# Antibody replacements against a CaMKII association-domain protein

The target is a calcium/calmodulin-dependent protein kinase II association-domain domain-containing protein from Gammaproteobacteria.

Target sequence: MTPENVIEKWADYFNAGDLEGITSLYHRDSTLLPTFLPKLLSSKEQISGYFVAAIEGKASIEVNVGQSIKKVISEDAYLMTGSYVFCLPSKGEEKYESWYSFLIDLSVDSPIRHHHSSRVPFDFDLSH

Starting antibody Fv, with heavy and light chains each numbered sequentially: VH: EVQLVESGGGLVQPGGSLRLSCAASGFKLKFYEMHWVRQAPGKGLEWVAAIYSLFDDIYYADSVKGRFTISADTSKNTAYLQMNSLRAEDTAVYYCSRSTFFISNDVWGQGTLVTVSS VL: DIQMTQSPSSLSASVGDRVTITCRASQDISYSLAWYQQKPGKAPKLLIYSSSTRQSGVPSRFSGSRSGTDFTLTISSLQPEDFATYYCQQTRSYPYTFGQGTKVEIK

Backbone model:
């Protein structure tokens, strides 16, 4: 399994609404800074609960992992950075370009050790 | 079937106490924000309190702070509202409801009447 | 606290009419607004969330829209079962305040 494949599986599970699949990718000690909730999620239960809500909201993701920047952290650990686009049907076809960082450890079955997802700060906002 | 059922309302004197219960079925309460919303006779809706058990987040309206305590027992799949130091203006039907950060309050109970009267 | 000013407080309309109810937020709430229908003696029922998303099972004659801090619930062709009171609620920040309500009566 490659770090690119981990992100591809993540996106596939997210788009399929597969709670068990997406949750299985997160290590039991993982952390998540999610795009749409102003909370640090620091347990697998909290991370699972976030995805319950996202799946009920029918959120989807578009990602091109080939444009990700890969940095080797250690023997089986990688930092993957890039951008993806969330689509929230609750906002009409509104799209939220977001930056991601995945800390991926391929030495374990649940390889995501940390995931940071944040909106590109474009709305910070220059048209004010 | 997804359902919320309130209980514990009744007649109480000013300064008295009541504990309301909100039993959830068909979903795990811990994954949802649970709310209490009240409606005085002939009046509009007023948000009272919320608890998000997953994060231990608790919030209150200013009108009830220090008098009311929201809690949840996730093992019994039940939320509670402990109401102390009750006043006549607390007279209302009390609803519980659930939400997530994506979906507003999509499930409501039938309500339980609290009457605070001498 | 964010104040929600709902108007009108009541209206009468005929079956088939287009009905519009508005809410104004006292500050920016982004899209974090819900609309509820409440019939006498019943709990509120969610119609619209995130300002424009229709809840499952809600008829397509109900729609919501946003312009800045102004939000609109529209019933495109009023039906007899739409006699009710309608509430908006902001869900941006605690306390999650409601508008005062709009009572819709069928002529």
């Amino acid at each position: 399994m490659t770090p690119e494949n981990v992100i591809e599986k993540w996106a596939d599970y997210f788009n399929a609404g597969d709670l068990e699949g997406i949750t299985s990718l997160y290590h039991r000690d993982s952390t998540l800074l999610p795009t749409f909730l102003p909370k640090l999620l620091s347990s697998k239960e909290q991370i699972s609960g976030y995805f319950v809500a996202a799946i009920e909201g029918k959120a989807s993701i578009e990602v091109n992992v080939g444009q990700s920047i890969k940095k080797v952290i250690s023997e089986d650990a990688y930092l993957m950075t890039g951008s993806y686009v969330f689509c929230l049907p609750s906002k009409g076809e509104e799209k939220y370009e977001s930056w991601y960082s995945f800390l991926i450890d391929l030495s374990v079955d649940s390889p995501i050790r940390h995931h940071h997802s944040s909106r590109v700060p474009f709305d910070f906002d220059l048209s004010h | 079937e997804v359902q919320l059922v309130e209980s514990g309302g009744g007649l109480v004197q000013p300064g008295g106490s009541l504990r309301l219960s909100c039993a959830a079925s068909g979903f795990k309460l811990k994954f949802y924000e649970m709310h209490w919303v009240r409606q005085a006779p002939g009046k509009g809706l007023e948000w009272v309190a919320a608890i998000y058990s997953l994060f231990d987040d608790i919030y209150y309206a200013d009108s009830v702070k220090g008098r009311f305590t929201i809690s949840a027992d996730t093992s019994k799949n039940t939320a509670y509202l402990q109401m102390n130091s009750l006043r006549a203006e607390d007279t209302a039907v009390y609803y519980c409801s659930r939400s997530t950060f994506f979906i507003s309050n999509d499930v409501w109970g039938q309500g339980t009447l609290v009457t605070v009267s001498s | 606290d964010i104040q929600m000013t709902q108007s009108p407080s009541s209206l009468s309309a005929s079956v088939g009419d287009r009905v519009t109810i508005t809410c104004r937020a006292s500050q920016d709430i982004s899209y974090s607004l819900a609309w509820y229908q409440q019939k006498p003696g019943k709990a509120p029922k969610l119609l619209i969330y995130s300002s424009s998303t229709r809840q499952s099972g809600v008829p397509s004659r109900f729609s919501g829209s946003r312009s800045g801090t102004d939000f609109t619930l529209t019933i495109s062709s009023l039906q007899p079962e739409d006699f009710a009171t309608y509430y908006c609620q902001q869900t941006r920040s605690y306390p999650y305040t409601f508008g005062q309500g709009t009572k819709v009566e069928i002529k």

All structures here, and all verdicts on whether binding rises, falls or holds, are computed rather than measured.

## CDR-H1 and CDR-H2 along the target helix

What happens when heavy F31R in CDR-H1 is combined with heavy L54M in CDR-H2?

Result: Predicted binding is far weaker than for the starting design, which remains the running best. Heavy F31 originally lies against target G49, while heavy L54 covers target E45, Q46 and G49 and makes a backbone hydrogen bond to Q46. The mutant has no reliable bound model, so neither replacement can be singled out.

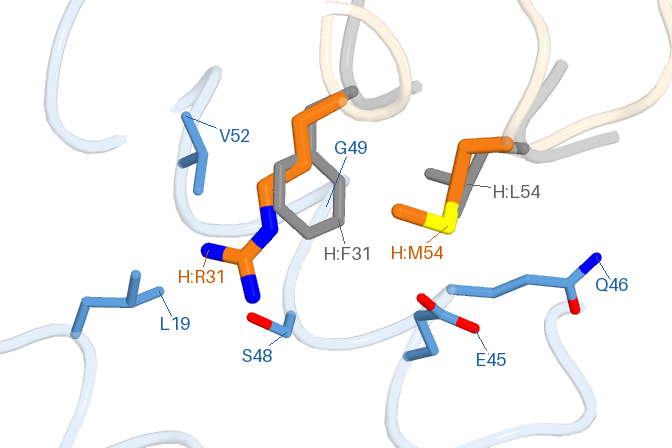
Heavy F31R and L54M near target E45, Q46, G49 and V52, with old side chains gray, new ones orange and target residues blue. Throughout, dashed lines are the polar contacts of just the one model drawn; the text follows the consensus of the predictions, so the two can differ.

How do heavy F31Y and L54H fare at the same positions?

Result: This mutant underperforms badly in silico and is dropped. It cannot be placed on the target with confidence. Both replacements bring polar groups toward target G49, where the lack of a side chain lets the binder approach the helix closely, and burying them there may be costly.

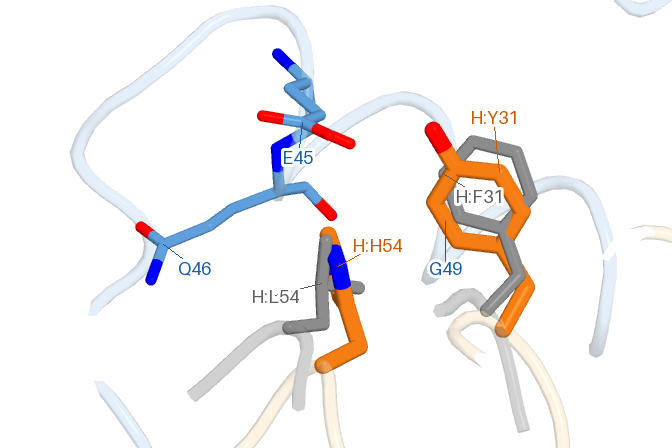
Heavy F31Y and L54H beside target E45, Q46 and G49.

What does heavy K30L in CDR-H1 do?

Result: Predicted affinity increases, and the mutant becomes the running best. Lysine forms a salt bridge with target E45, whereas leucine simply rests against that residue. An exposed salt bridge often earns little because both charges interact well with water, which may be why this one is dispensable.

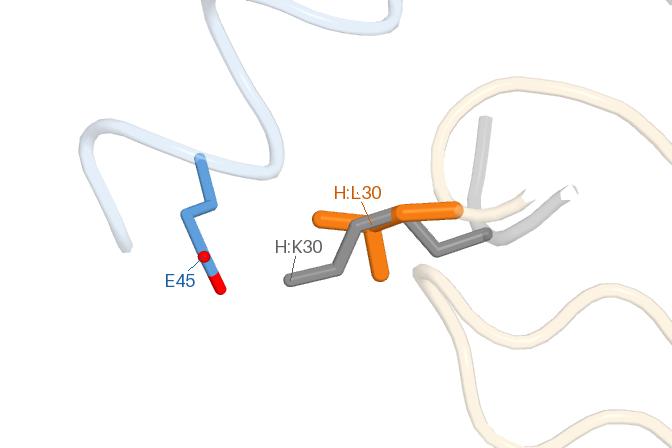
Heavy K30L next to target E45.

With heavy L30 in place, what is the effect of heavy Y52W in CDR-H2?

Result: Predicted binding is essentially unchanged, so tyrosine stays. Heavy Y52 has no consistent contact with the target, while the larger tryptophan reaches target L37 and K39. Added contact alone does not guarantee a better design.

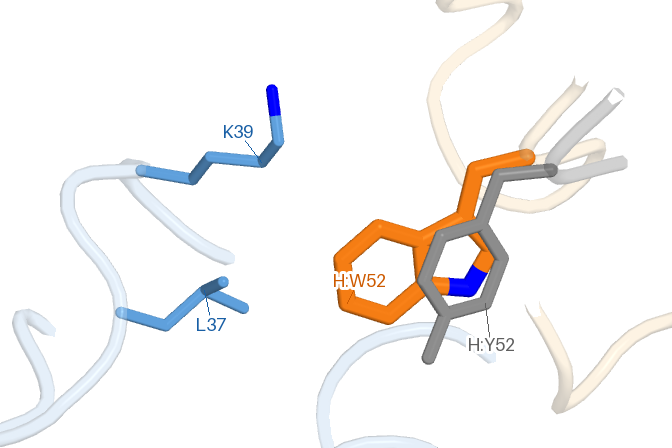
Heavy Y52W with target L37 and K39.

What follows from the smaller side chains of heavy F31N and L54A?

Result: The predicted effect is neutral, and the pair is not kept. Heavy N31 retains phenylalanine's contact with target V52 but loses G49, and heavy A54 only grazes the patch that leucine covers. Heavy F55 now meets target G49, which may compensate. Bulk does not appear essential at these two positions.

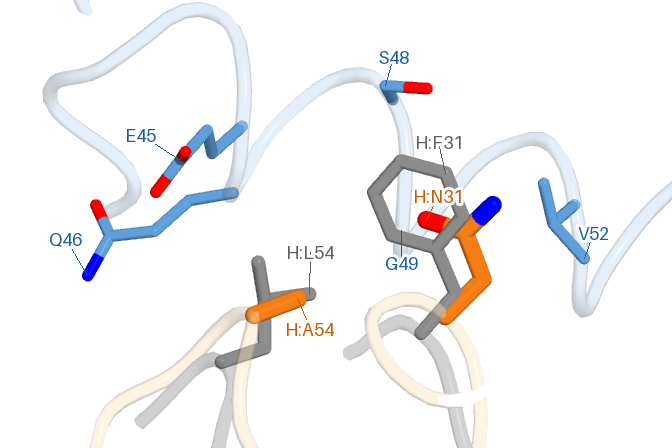
Heavy F31N and L54A facing target E45, Q46, S48, G49 and V52.

How does heavy L54N perform by itself?

Result: Predicted affinity decreases sharply, and leucine is retained. Its packing against target E45, Q46 and G49 gives way to a complex too uncertain to interpret. Since alanine is tolerated alongside heavy F31N, the likelier problem is asparagine's polar amide, which needs hydrogen-bond partners when buried.

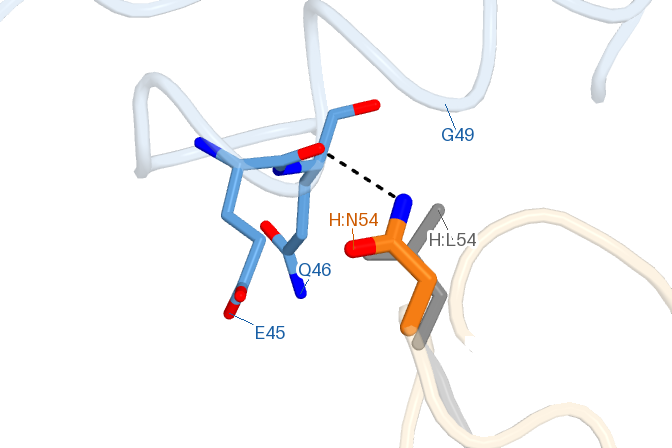
Heavy L54N beside target E45, Q46 and G49.

What happens with heavy L30S?

Result: The mutant performs on a par with the running best in silico, and heavy L30 stays. Serine only brushes target E45, while heavy F31 gains target S48 and heavy L54 loses target G49. Because serine roughly matches leucine, the earlier gain may owe more to removing lysine than to hydrophobic packing.

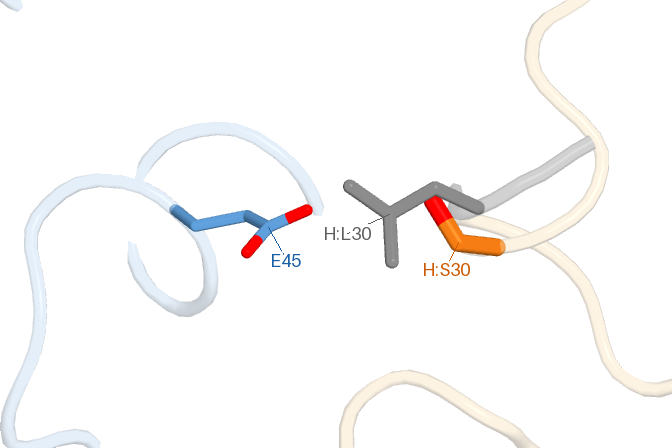
Heavy L30S next to target E45.

## CDR-H3 and the surrounding aromatic residues

How does CDR-H3 respond to heavy F101H with heavy I103R?

Result: The predicted effect is strongly negative, and both are discarded. In the running best, heavy F101 sits against target L37, Y50 and A53, and heavy I103 against target E56 and G57. Arginine might seem a natural partner for that glutamate, but no dependable complex emerges. Histidine may suit the nonpolar patch poorly, though the two effects cannot be separated.

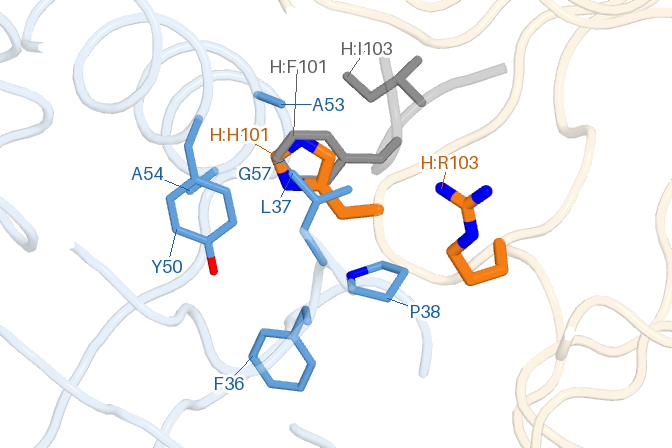
Heavy F101H and I103R among target F36, L37, Y50, A53 and G57.

What comes of pairing heavy L54N with heavy F102W in CDR-H3?

Result: Predicted binding is much weaker, leaving the running best unchanged. Heavy F102 normally nestles among target F36, A53, A54 and L88, and heavy L54 lies on the helix, but the mutant's contacts are uncertain. Heavy L54N is very damaging alone, so this says little about tryptophan.

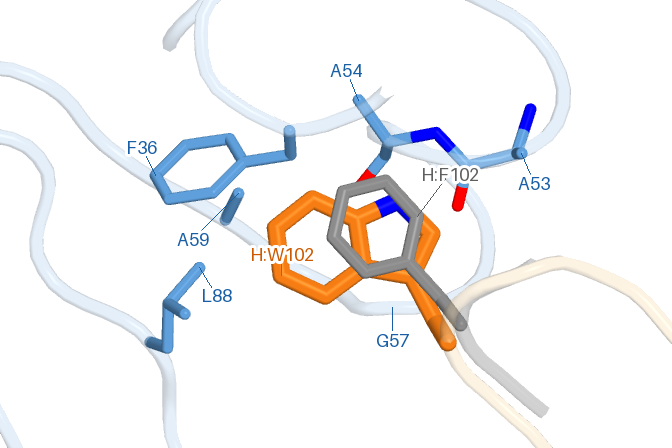
Heavy F102W among target F36, A53, A54 and L88.

What is the effect of heavy F101G together with light S50T in CDR-L2?

Result: Predicted affinity decreases steeply, and neither is adopted. The mutant has no trustworthy placement. Glycine removes the ring that meets target L37, Y50 and A53 and may loosen the loop, while light S50 only skims target S90. The heavy replacement is the more plausible cause, but it is not tested alone.

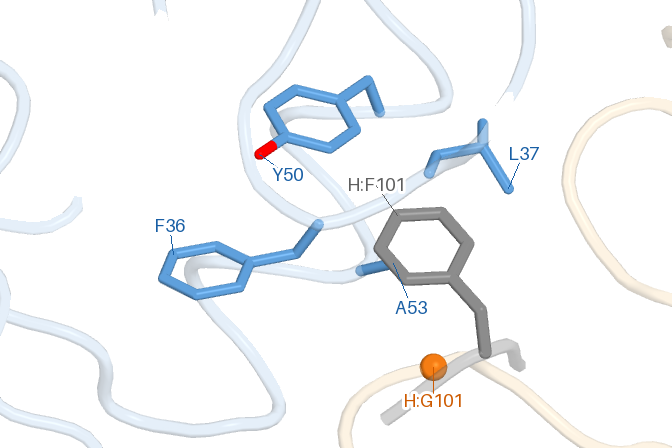
Heavy F101G, overlaid on the earlier design's pose, with target F36, L37, Y50 and A53.

What does the added hydroxyl of heavy F55Y do in CDR-H2?

Result: The mutant underperforms in silico, so phenylalanine stays. Both rings contact target L37, K39, L41 and Q46, and tyrosine adds a hydrogen bond to the Q46 backbone. These contacts do not explain the loss; perhaps the new bond fails to repay the cost of stripping water from the hydroxyl.

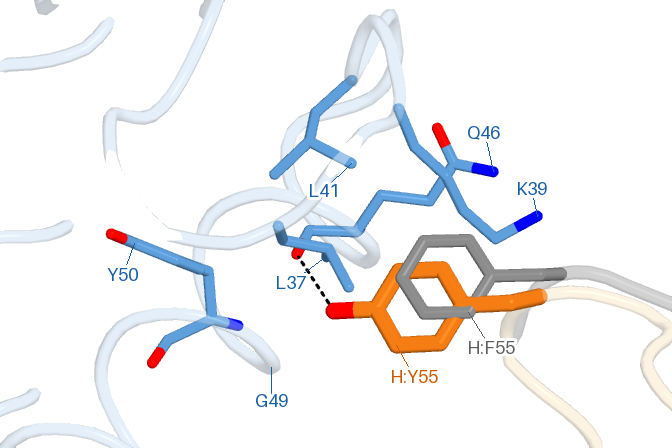
Heavy F55Y with target L37, K39, L41 and Q46.

How does heavy Y32V in CDR-H1 fare?

Result: Its predicted effect is large and negative, and it is set aside. Tyrosine leans on target V52 and E56 and hydrogen-bonds to the E56 side chain, whereas valine keeps no stable contact. The position probably depends on the ring's reach, its hydroxyl, or both.

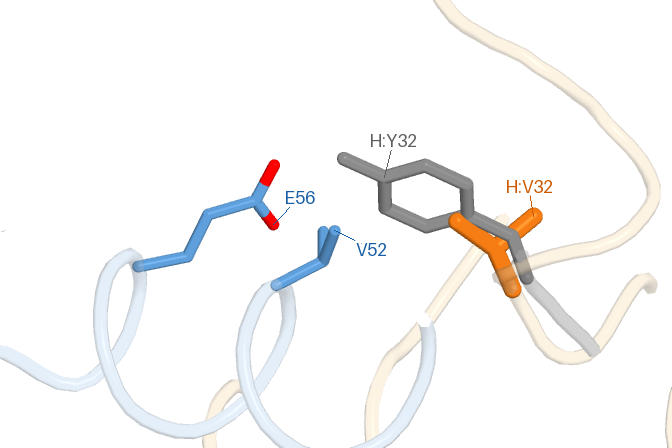
Heavy Y32V opposite target V52 and E56.

What happens when heavy F31Y accompanies heavy F102W?

Result: Predicted binding is weaker, and both phenylalanines remain. Heavy Y31 preserves the contacts with target G49 and V52. Heavy W102 keeps target F36 and L88 but trades A53 and A54 for A59, suggesting that the larger ring fits less closely against the helix. Either replacement could still be responsible.

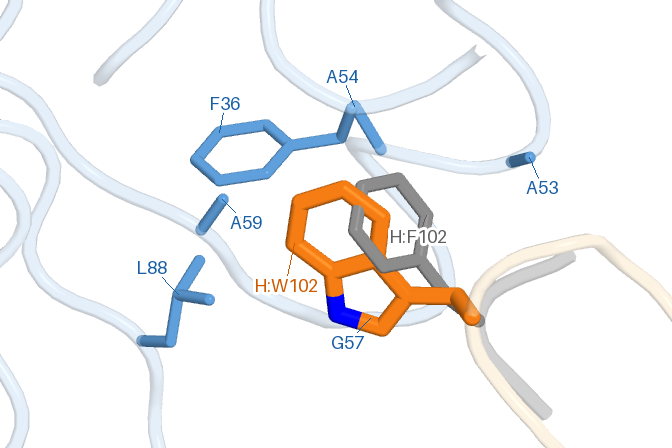
Heavy F102W with target F36, A53, A54, A59 and L88.

## The light chain and the heavy-chain loops

What is the outcome of light Y49R, in the framework, with the adjacent light S50E?

Result: This pair underperforms by a wide margin in silico and is dropped. Light Y49 originally rests on target S90, which light S50 just reaches. Although target K91 offers glutamate a possible partner, the prediction settles on no clear binding arrangement. The new charges may be hard to accommodate beside this target loop.

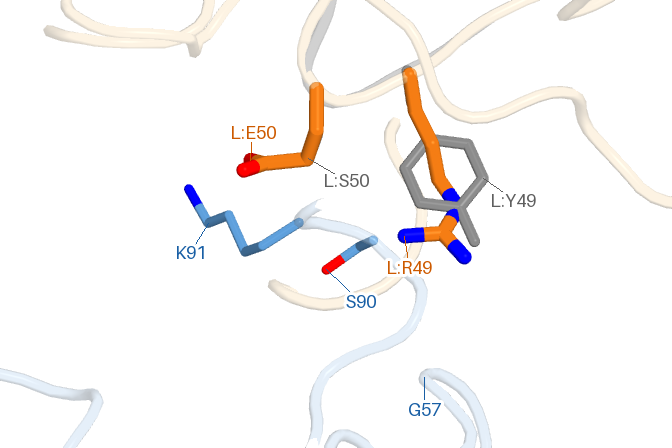
Light Y49R and S50E, overlaid on the earlier design's pose, near target G57, S90 and K91.

How do heavy F101I and light S32E, in CDR-L1, perform together?

Result: The mutant outperforms the running best in silico, and both replacements carry forward. Heavy I101 keeps target L37 and Y50 and exchanges A53 for F36, so a branched hydrophobic side chain appears to suit this patch. Light position 32 makes no lasting contact before or after, but its neighbor light Y31 gains target K91. An indirect contribution from glutamate is therefore possible, and the credit belongs to the pair.

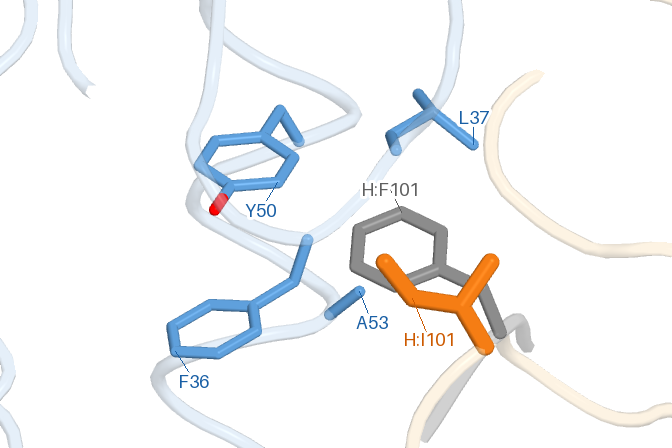
Heavy F101I among target F36, L37, Y50 and A53.

On this new background, what do heavy Y52W and L54N do?

Result: Predicted affinity decreases greatly, and the running best stands. Heavy Y52 has no regular contact to lose, while heavy L54 covers target E45, Q46 and G49; the mutant yields no credible complex. The earlier single replacements point to asparagine, since heavy Y52W alone is neutral.

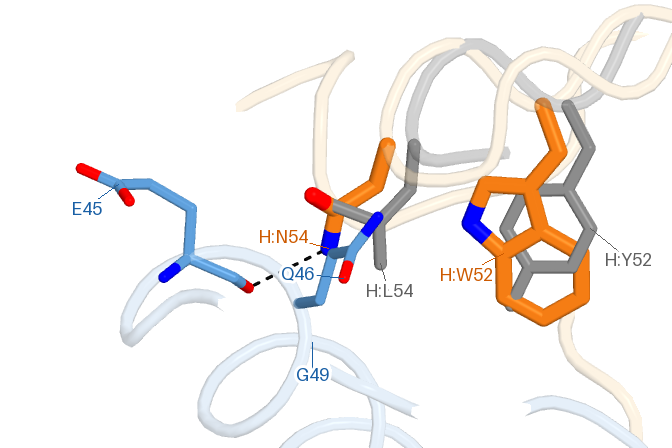
Heavy Y52W and L54N with target E45, Q46 and G49.

What follows from light Y49G combined with light T53V in CDR-L2?

Result: Predicted binding is stronger, making this the running best. Glycine gives up tyrosine's contact with target S90. Valine loses threonine's hydrogen bonds to the backbone of target P89 and S90 but lies against P89, S90 and K91. Light S50 now hydrogen-bonds to the target S90 backbone and contacts K91. Together the replacements may let CDR-L2 settle more snugly against this loop, though neither is isolated.

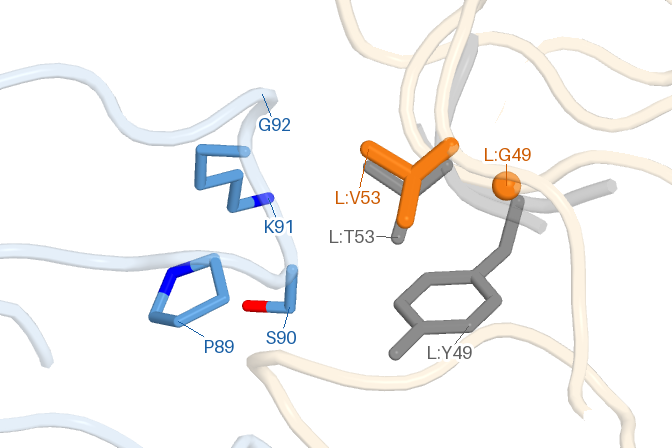
Light Y49G and T53V along target P89, S90, K91 and G92.

## The whole interface

The overall best design carries heavy K30L and F101I with light S32E, Y49G and T53V. Its predicted binding is far stronger than that of the starting design, although confidence in the modelled interface is only moderate.

Final sequence: VH: EVQLVESGGGLVQPGGSLRLSCAASGFKLLFYEMHWVRQAPGKGLEWVAAIYSLFDDIYYADSVKGRFTISADTSKNTAYLQMNSLRAEDTAVYYCSRSTIFISNDVWGQGTLVTVSS VL: DIQMTQSPSSLSASVGDRVTITCRASQDISYELAWYQQKPGKAPKLLIGSSSVRQSGVPSRFSGSRSGTDFTLTISSLQPEDFATYYCQQTRSYPYTFGQGTKVEIK

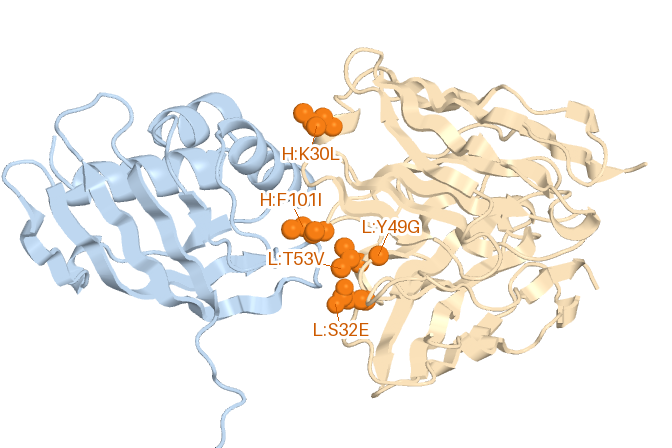
The final complex, with the target pale blue, the binder pale orange and side chains that differ from the start as orange spheres.

The predictions favor a hydrophobic center in CDR-H3: isoleucine at heavy 101 against target L37 and Y50, and phenylalanine at heavy 102 against target F36, A53, A54 and L88. In CDR-H2 they favor a nonpolar residue at heavy 54 over the target helix, and phenylalanine over tyrosine at heavy 55. Heavy 32 is best left as a tyrosine that hydrogen-bonds to target E56. Heavy 30 accepts uncharged leucine or serine, and heavy 31 tolerates asparagine when paired with heavy A54. The salt bridge from heavy D57 to target K39 persists but is untested.

At the target loop from P89 to K91, the favored light-chain combination is small and uncharged: G49, S50 and V53, with serine supplying the hydrogen bond. Light E32 is supported only together with heavy I101.

The predictions argue most directly against asparagine at heavy 54, valine at heavy 32 and tyrosine at heavy 55. Paired replacements also warn, less conclusively, against histidine or methionine at heavy 54, arginine or tyrosine at heavy 31, histidine or glycine at heavy 101, tryptophan at heavy 102, and new charges at heavy 103 or light 49 and 50. On this surface, well-fitted nonpolar packing appears a better guide than simply adding bulk or polar bonds.